The target is flavodoxin from Anaerovibrio, a small flavin-containing electron carrier. The binder, a nanobody, is modelled against a site formed by two helices, a strand and the adjoining loops.

Target sequence: MMMGKALVAYFSVGQETAKVAKMVAGVEHADLFEIVPSVPYKPGDMEWLSKTSRVTIEQKDYFCRPKMAVPLANAGDYDTIFFGFPIWMFDAPKIIYTFLESFSLQGKTLVPFATSGGSGRRETEKKLQEYFRDKPVKLLPLFELNGMSRQDVFDWHKKLVF

Starting nanobody: EVKLVESGGGLVQPGGSLRLSCAASGFTSDPLYMAWYRQTPGKQRDLVADIDDGGPPLYGDSVKGRFTISRDNTKNTVYLQMNSLKPEDTAVYYCTALADVPGLGGLLLNSWGQGTQVTVSS

In silico complex, binder last:
Amino acid sequence: MMMGKALVAYFSVGQETAKVAKMVAGVEHADLFEIVPSVPYKPGDMEWLSKTSRVTIEQKDYFCRPKMAVPLANAGDYDTIFFGFPIWMFDAPKIIYTFLESFSLQGKTLVPFATSGGSGRRETEKKLQEYFRDKPVKLLPLFELNGMSRQDVFDWHKKLVF
Amino acid sequence: EVKLVESGGGLVQPGGSLRLSCAASGFTSDPLYMAWYRQTPGKQRDLVADIDDGGPPLYGDSVKGRFTISRDNTKNTVYLQMNSLKPEDTAVYYCTALADVPGLGGLLLNSWGQGTQVTVSS
Repeated sequence: MMMGKALVAYFSVGQETAKVAKMVAGVEHADLFEIVPSVPYKPGDMEWLSKTSRVTIEQKDYFCRPKMAVPLANAGDYDTIFFGFPIWMFDAPKIIYTFLESFSLQGKTLVPFATSGGSGRRETEKKLQEYFRDKPVKLLPLFELNGMSRQDVFDWHKKLVF
Repeated sequence: EVKLVESGGGLVQPGGSLRLSCAASGFTSDPLYMAWYRQTPGKQRDLVADIDDGGPPLYGDSVKGRFTISRDNTKNTVYLQMNSLKPEDTAVYYCTALADVPGLGGLLLNSWGQGTQVTVSS
């Protein structure tokens, strides 16, 4: 990997996305940034079957952008940004879009990854492709990395084509 | 200020052994992981080995079975035991660490040492 400086950003409620993001940062020689909502998600917020849970309300609102607690410092230093998340209702959590909109994406390579075991990956990928259609970025496919060991992540990173 | 200092490099004959050390300081908490990379002139840096906070170490394909990484968190020090050295192992070896630095608001930086030369000559 001989691109400019790389960042791994991630949003995680539990430990699964966080563990994978740390492994990716290691194999990519990247800085690591946790995307933290200003109002943390609580277990009751995460009830997918409830029509009134916070997650359901947020994910159904196309324009929802939950606030981040802290912005990314020095975003201009990074040519490549990996960003990782659990898949929520066949989309990225809306805070991922808050993150992506908080700095200039011009000229960057974006590498999304998910930790949901493959469920909803194709539909989520379509939504990311649509979101970025007219933006000046290079978007790689949405990779599914749930359950990967550090060796698996290392083998995966060797296959990446920028 | 984060500082990584490598030591233990030198000249060794093929088949010999060396032990590298990397002392780390200036972090606000223990580093999330520490690693060794190596670089030959005109080539990219390659992962040699890394070790994180609880999982098994990861090794590059060309060193697996010959090199062993270990970590002493009480001294923030990582070691690389290199056995069965080959001329192809000749490189500058760099230590890295991913850790909190004050004032960056949740951003962890990947810091690098200045390197130590290992030369394996026939």

Numbering is sequential along each chain and follows no antibody scheme. Initially, CDR1 meets target Lys22 and Gly26, CDR2 surrounds target Arg150, and CDR3 runs along target His29 to Phe33. All structures and effects are computational predictions, and none has been confirmed by experiment.

With D52Y introduced, the predicted affinity for the target rises. Binder Asp52 forms a salt bridge with target Arg150, whereas the tyrosine lies against both Arg150 and target Lys22. Covering these long side chains with a ring appears to be worth more than the charge pair. The substitution is kept.

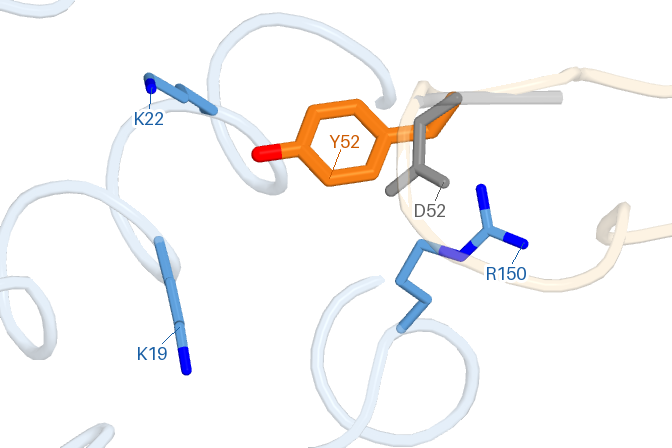
D52Y beside target Lys19, Lys22 and Arg150, with the old side chain gray, the new one orange and target residues blue. The close-ups each come from a single predicted structure, whose polar contacts are dashed; a bond that most other predictions lack is treated as absent in the text.

In mutant Y33T/Y52W/L58I, computed binding deteriorates versus the running best. Binder Thr33 lacks the tyrosine's hydrogen bond to the target Gly26 backbone, Trp52 keeps target Arg150 but loses Lys22, and Ile58 exchanges target Gln151 for Arg150. Any of these losses could contribute, and the set is dropped.

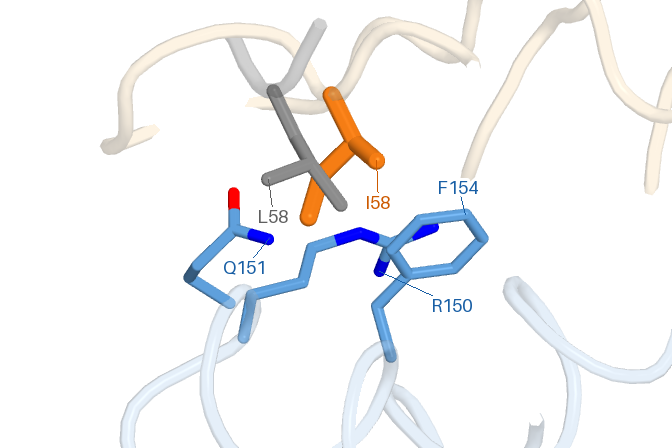
L58I with target Arg150, Gln151 and Phe154.

Carrying L32W/L98K, the modelled complex appears far less stable than the running best. Binder Leu32 ordinarily rests on target Lys22, and binder Leu98 on target Leu32. The mutant cannot be placed reliably, so its contacts cannot show whether the added bulk or the charge is responsible.

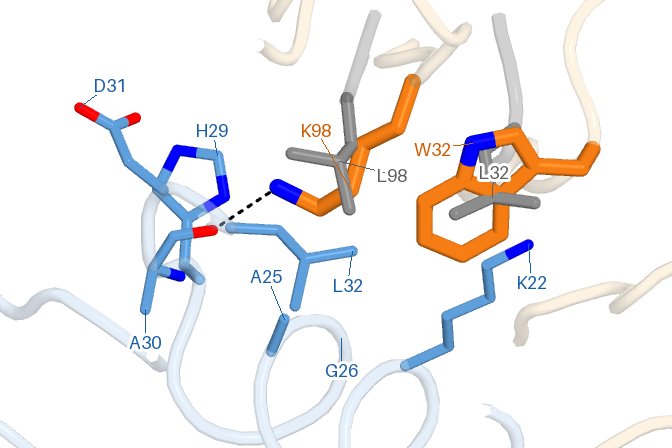
L32W/L98K near target Lys22, Ala25 and Leu32.

Here L58N/L107V sharply lowers predicted binding. Binder Asn58 touches target Arg150 in place of Gln151 and Phe154, while Val107 keeps target Phe33 and adds Asp31. Uncovering the Phe154 ring is a plausible cost, although the salt bridge from binder Asp61 to target Lys158 also disappears. Both leucines stay.

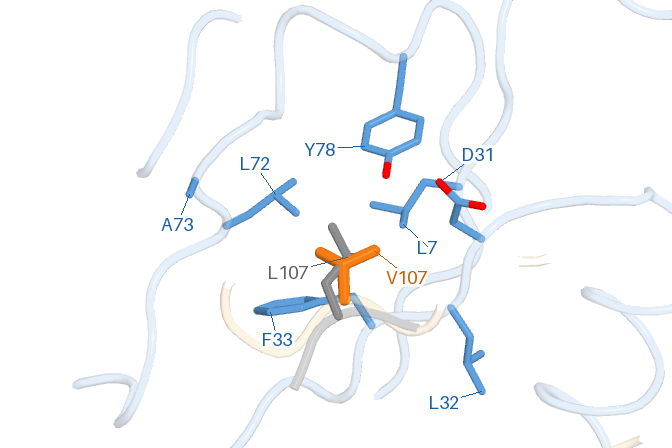
L107V with target Asp31, Leu32, Phe33 and their neighbours.

With Y52F/P56S, the nanobody is expected to bind more readily. Binder Phe52 retains target Lys22 and Arg150 and also reaches Met23, a suitable partner for a nonpolar ring. Binder Ser56 preserves the backbone hydrogen bond that proline makes to Arg150. The pair is carried forward, with the share of each unresolved by this mutant.

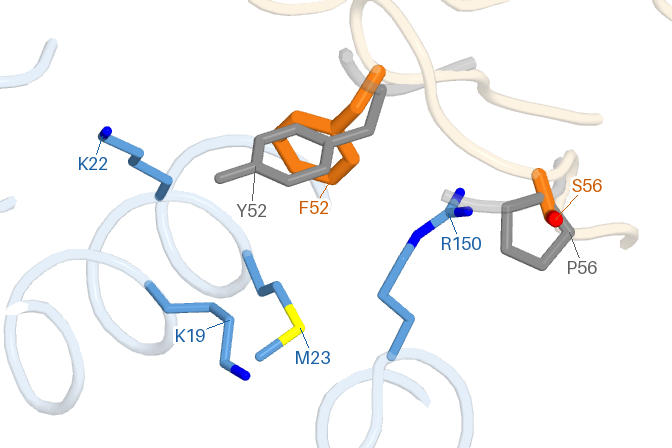
Y52F/P56S beside target Lys19, Lys22, Met23 and Arg150.

For the binder carrying P57Q/G106N, predicted association is favored over the running best. Binder Gly106 only grazes target Leu32, but Asn106 lies against target Phe33 and Val70 and hydrogen-bonds to the Glu34 backbone. Position 57 remains marginal, while binder Ser56 gains a hydrogen bond to target Arg150. Either region may supply the benefit, and both substitutions are kept.

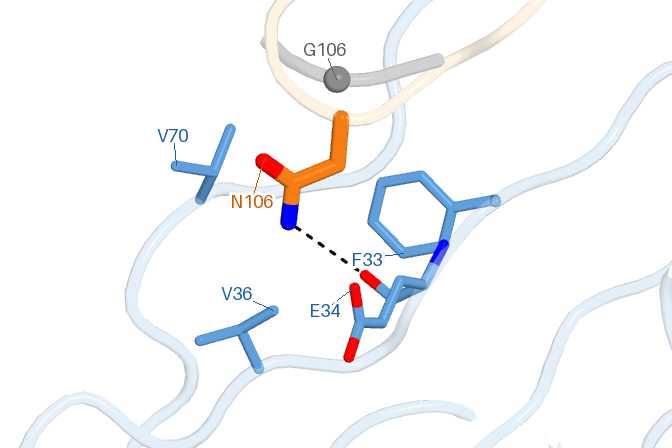
G106N with target Phe33, Glu34, Val36 and Val70.

With S56T/N106Y introduced, computed affinity falls steeply. The substitutions replace small polar side chains that bond to target Arg150 and Glu34, respectively. No dependable binding geometry emerges, so crowding by the branched threonine or the large tyrosine remains a conjecture.

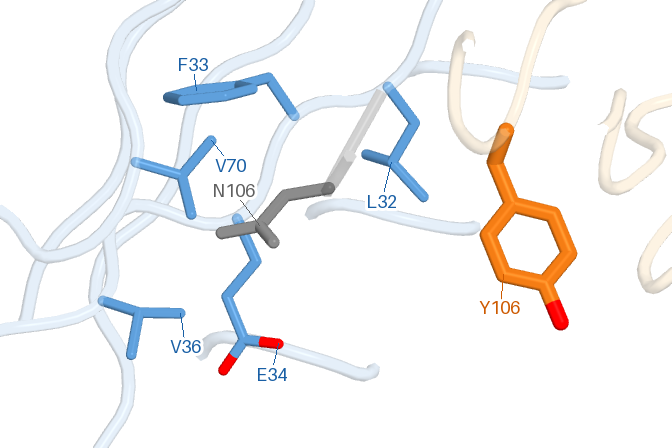
N106Y laid onto the earlier design's pose, near target Phe33, Glu34 and Val70.

In mutant Y59I/T96R, predicted binding deteriorates greatly. Binder Thr96 touches target His29, and arginine extends this with hydrogen bonds to the backbone of target Ala25 and Gly26, while Ile59 makes no lasting contact. However, binder Tyr33 and Tyr37 lose their own bonds to Gly26, and binder Leu47 leaves target Phe154. The new bonds seem to come at the expense of a better arrangement.

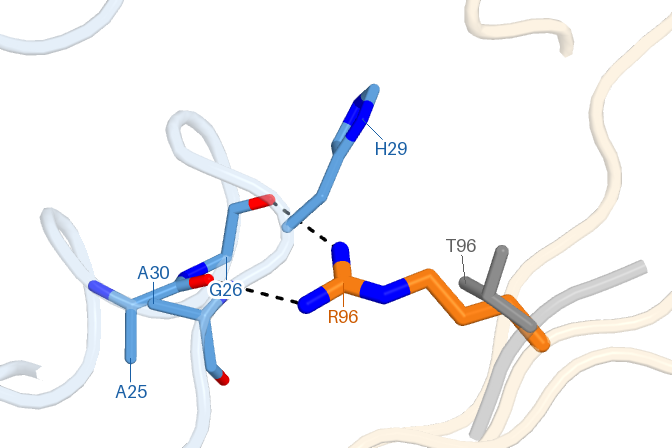
T96R with target Ala25, Gly26, His29 and Ala30.

Carrying Y33F/Q57P, the complex is predicted to be less stable than the running best. Binder Phe33 still covers target Gly26 but has no hydroxyl for its backbone. Pro57 is as peripheral as the glutamine, yet the side-chain bond from binder Ser56 to target Arg150 is lost. Either missing bond could matter.

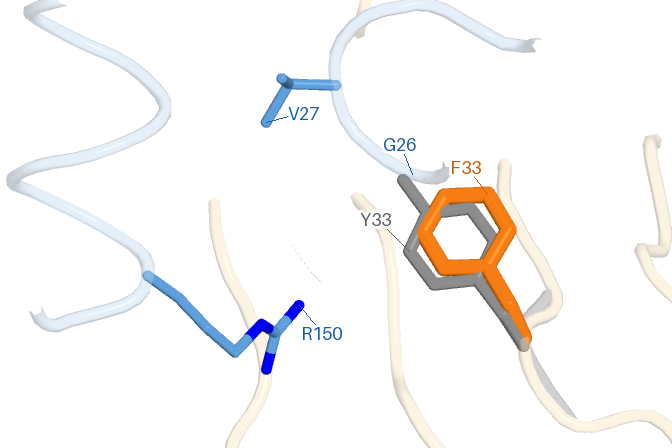
Y33F beside target Gly26, Val27 and Arg150.

Here F52D/L109T/N110A lowers computed binding by a wide margin. Binder Asp52 loses target Lys22 and scarcely reaches Arg150. Binder Ala110 gives up the asparagine's hydrogen bonds to target Ala25, His29 and Ala30, and closer contact between Thr109 and target Asp31 does not compensate. The result agrees with a preference for a ring at position 52, without isolating it.

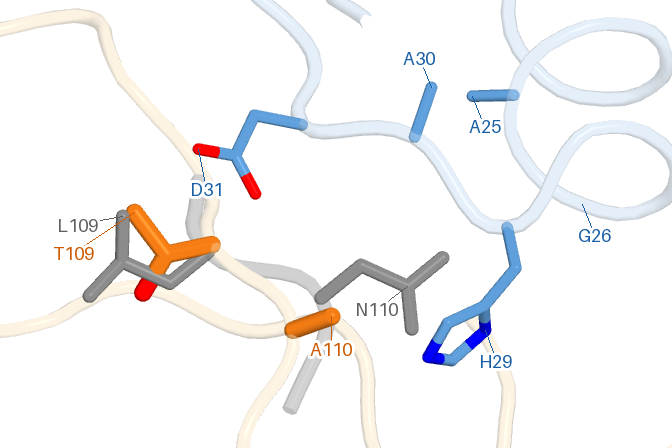
L109T/N110A with target Ala25, Gly26, His29, Ala30 and Asp31.

Given F52Y alone, the nanobody is expected to bind less readily. The tyrosine hydrogen-bonds to the backbone of target Lys22 and touches Met23 and Arg150, but loses the phenylalanine's packing against Lys22. The bond may not repay the cost of removing water from the hydroxyl, and binder Phe52 stays.

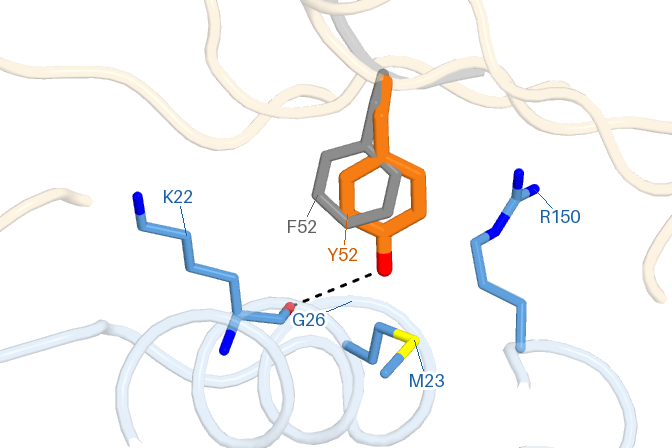
F52Y beside target Lys22, Met23, Gly26 and Arg150.

For the binder carrying D30P/A99G/G105R, modelled association is favored over the running best. Binder Arg105 settles against target Val70, which the glycine only brushes, and Asn106 gains a main-chain hydrogen bond with target Glu34, although binder Tyr33 and Tyr37 lose their bonds to target Gly26. Binder positions 30 and 99 make no persistent contact before or after, so any contribution probably comes through loop shape. All three substitutions are carried forward.

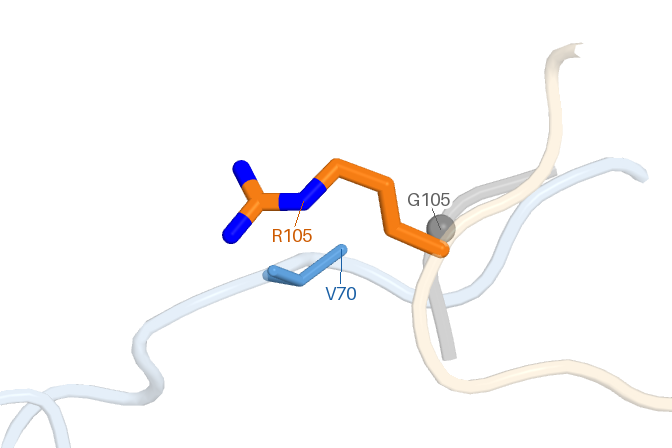
G105R next to target Val70.

With L98R introduced, predicted affinity drops sharply. Binder Leu98 makes a hydrophobic contact with target Leu32, which arginine abandons for hydrogen bonds to the backbone of target Ala25 and Ala30. These apparently cannot offset the lost packing and the cost of bringing a charge into the interface.

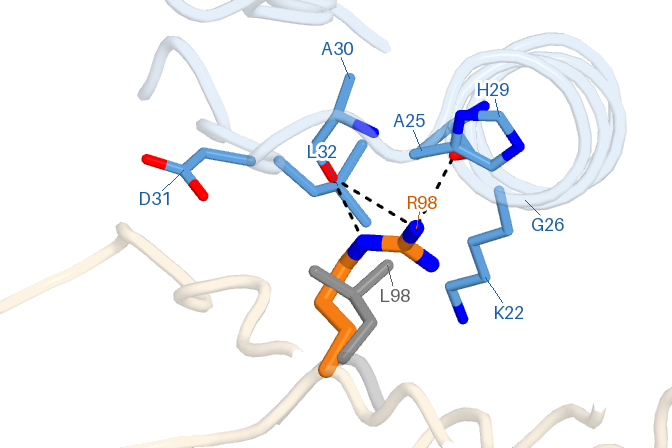
L98R with target Ala25, Ala30, Leu32 and their neighbours.

In mutant D50L/L107G, computed binding deteriorates versus the running best. Binder Leu50 rests on target Gly26 but cannot form the aspartate's salt bridge with target Arg150, and binder Gly107 only skims target Phe33, which the leucine covers. Either loss could account for the decline.

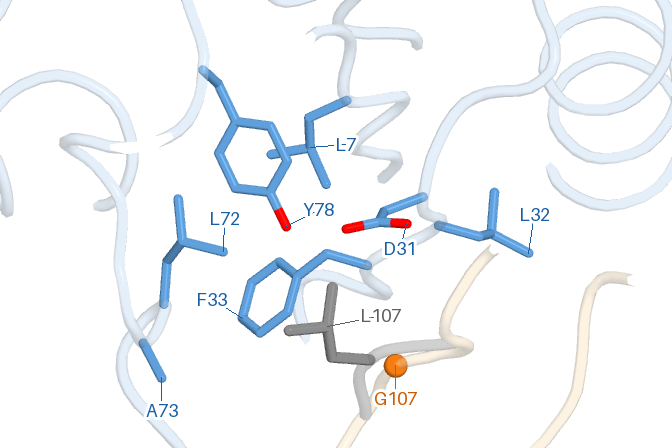
L107G with target Leu32, Phe33 and their neighbours.

Carrying L32W, the modelled complex appears far less stable. Binder Trp32 contacts target Lys22 just as the leucine does, while binder Leu58 loses target Phe154 across the site. The larger side chain may shift the nanobody, but the contacts do not explain a loss of this size.

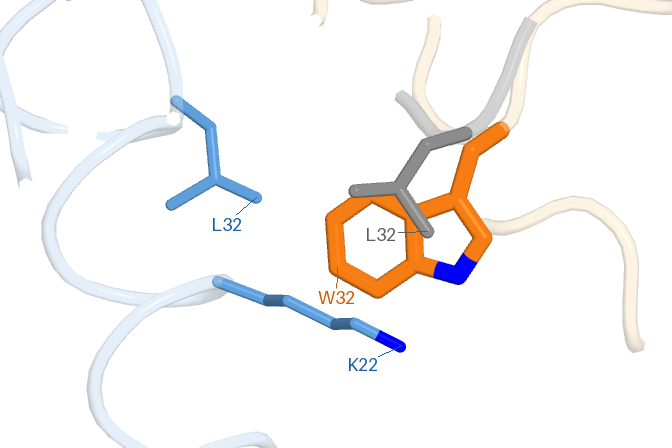
Binder substitution L32W beside target Lys22 and Leu32.

Here S56K/L108G greatly lowers predicted binding. Binder Lys56 loses both of the serine's hydrogen bonds to target Arg150, perhaps because the like charges repel. Binder Gly108 keeps the main-chain bond with target Leu32 but has no side chain to lay against it. Neither substitution is kept.

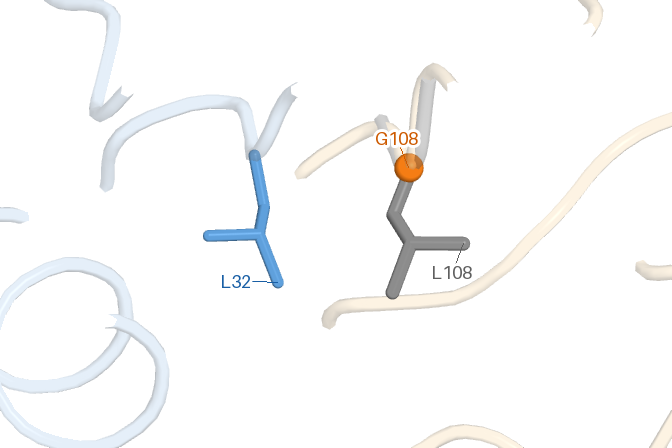
L108G next to target Leu32.

With N110S, the nanobody is expected to bind about as before. Binder Ser110 retains the backbone bond to target Asp31, and trades the asparagine's packing against target His29 for a bond to that residue's backbone and contact with Ala30. The exchange seems roughly even, and the running best keeps Asn110.

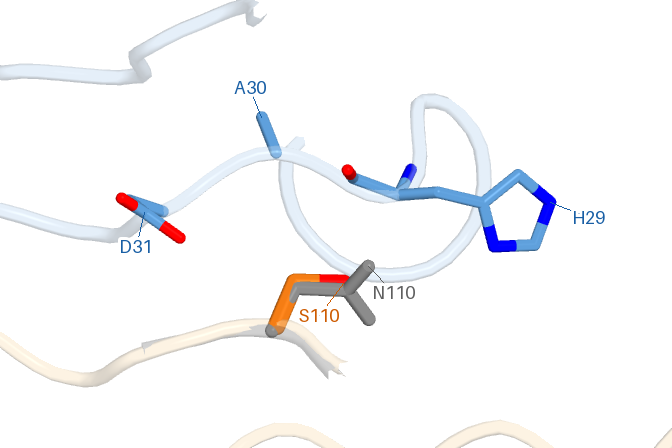
N110S with target His29, Ala30 and Asp31.

For the binder carrying Y33F/L58Y, predicted association is disfavored relative to the running best. Binder Phe33 still covers target Gly26, and Tyr58 keeps the leucine's partners while adding a hydrogen bond to target Gln151. Binder Ser56, however, loses its backbone bond to target Arg150. The larger residue at position 58 may displace CDR2, although the missing hydroxyl at position 33 could also matter.

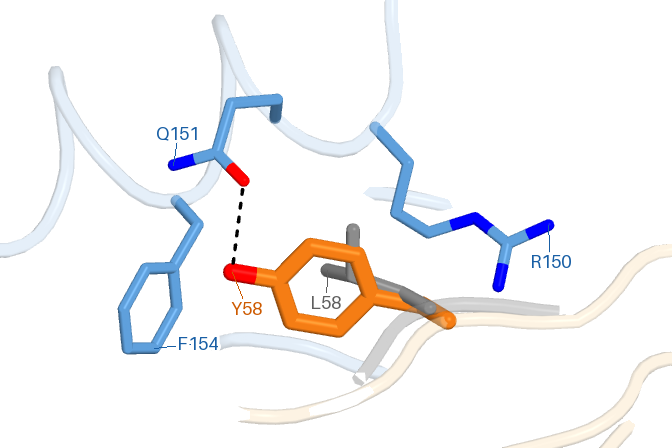
L58Y with target Arg150, Gln151 and Phe154.

The best design overall carries D30P/D52F/P56S/P57Q/A99G/G105R/G106N. It is predicted to bind far better than the starting nanobody, and its interface is modelled with confidence.

Final nanobody: EVKLVESGGGLVQPGGSLRLSCAASGFTSPPLYMAWYRQTPGKQRDLVADIFDGGSQLYGDSVKGRFTISRDNTKNTVYLQMNSLKPEDTAVYYCTALGDVPGLRNLLLNSWGQGTQVTVSS

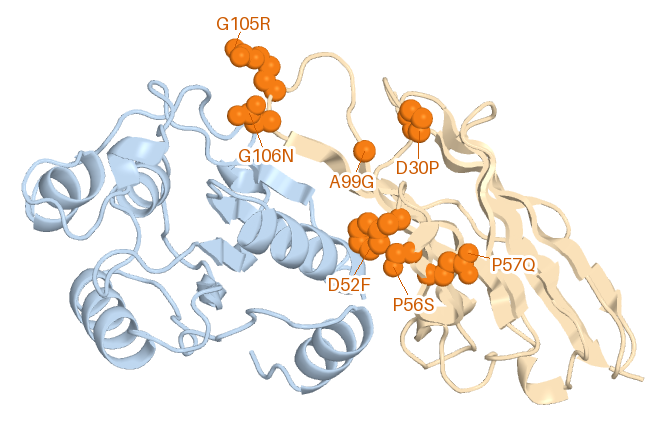
The final complex, with the target pale blue, the binder pale orange and the side chains that differ from the start as orange spheres.

Along the target's helices, the predictions favor a ring at binder position 52 that spans target Lys22, Met23 and Arg150, with phenylalanine ahead of tyrosine. In the best design, binder Asp50 and Ser56 give Arg150 its polar partners, and binder Leu47 and Leu58 cover target Phe154. Binder Leu32 and Tyr33 rest on target Lys22 and Gly26, while binder Tyr37 and Trp112 meet target His29.

Along the target's strand, the predictions favor leucines at binder positions 98, 107 and 108 against target Leu32 and Phe33, together with main-chain pairing from CDR3. Binder Arg105 and Asn106 extend this contact to target Val70 and Glu34, and either asparagine or serine serves at position 110. Many of these preferences rest on combined substitutions. The clearest choices to avoid, each tested alone, are arginine at binder position 98 and tryptophan at binder position 32. More generally, the predictions disfavor giving up nonpolar packing on target Leu32 or Phe154, even when new hydrogen bonds form in exchange.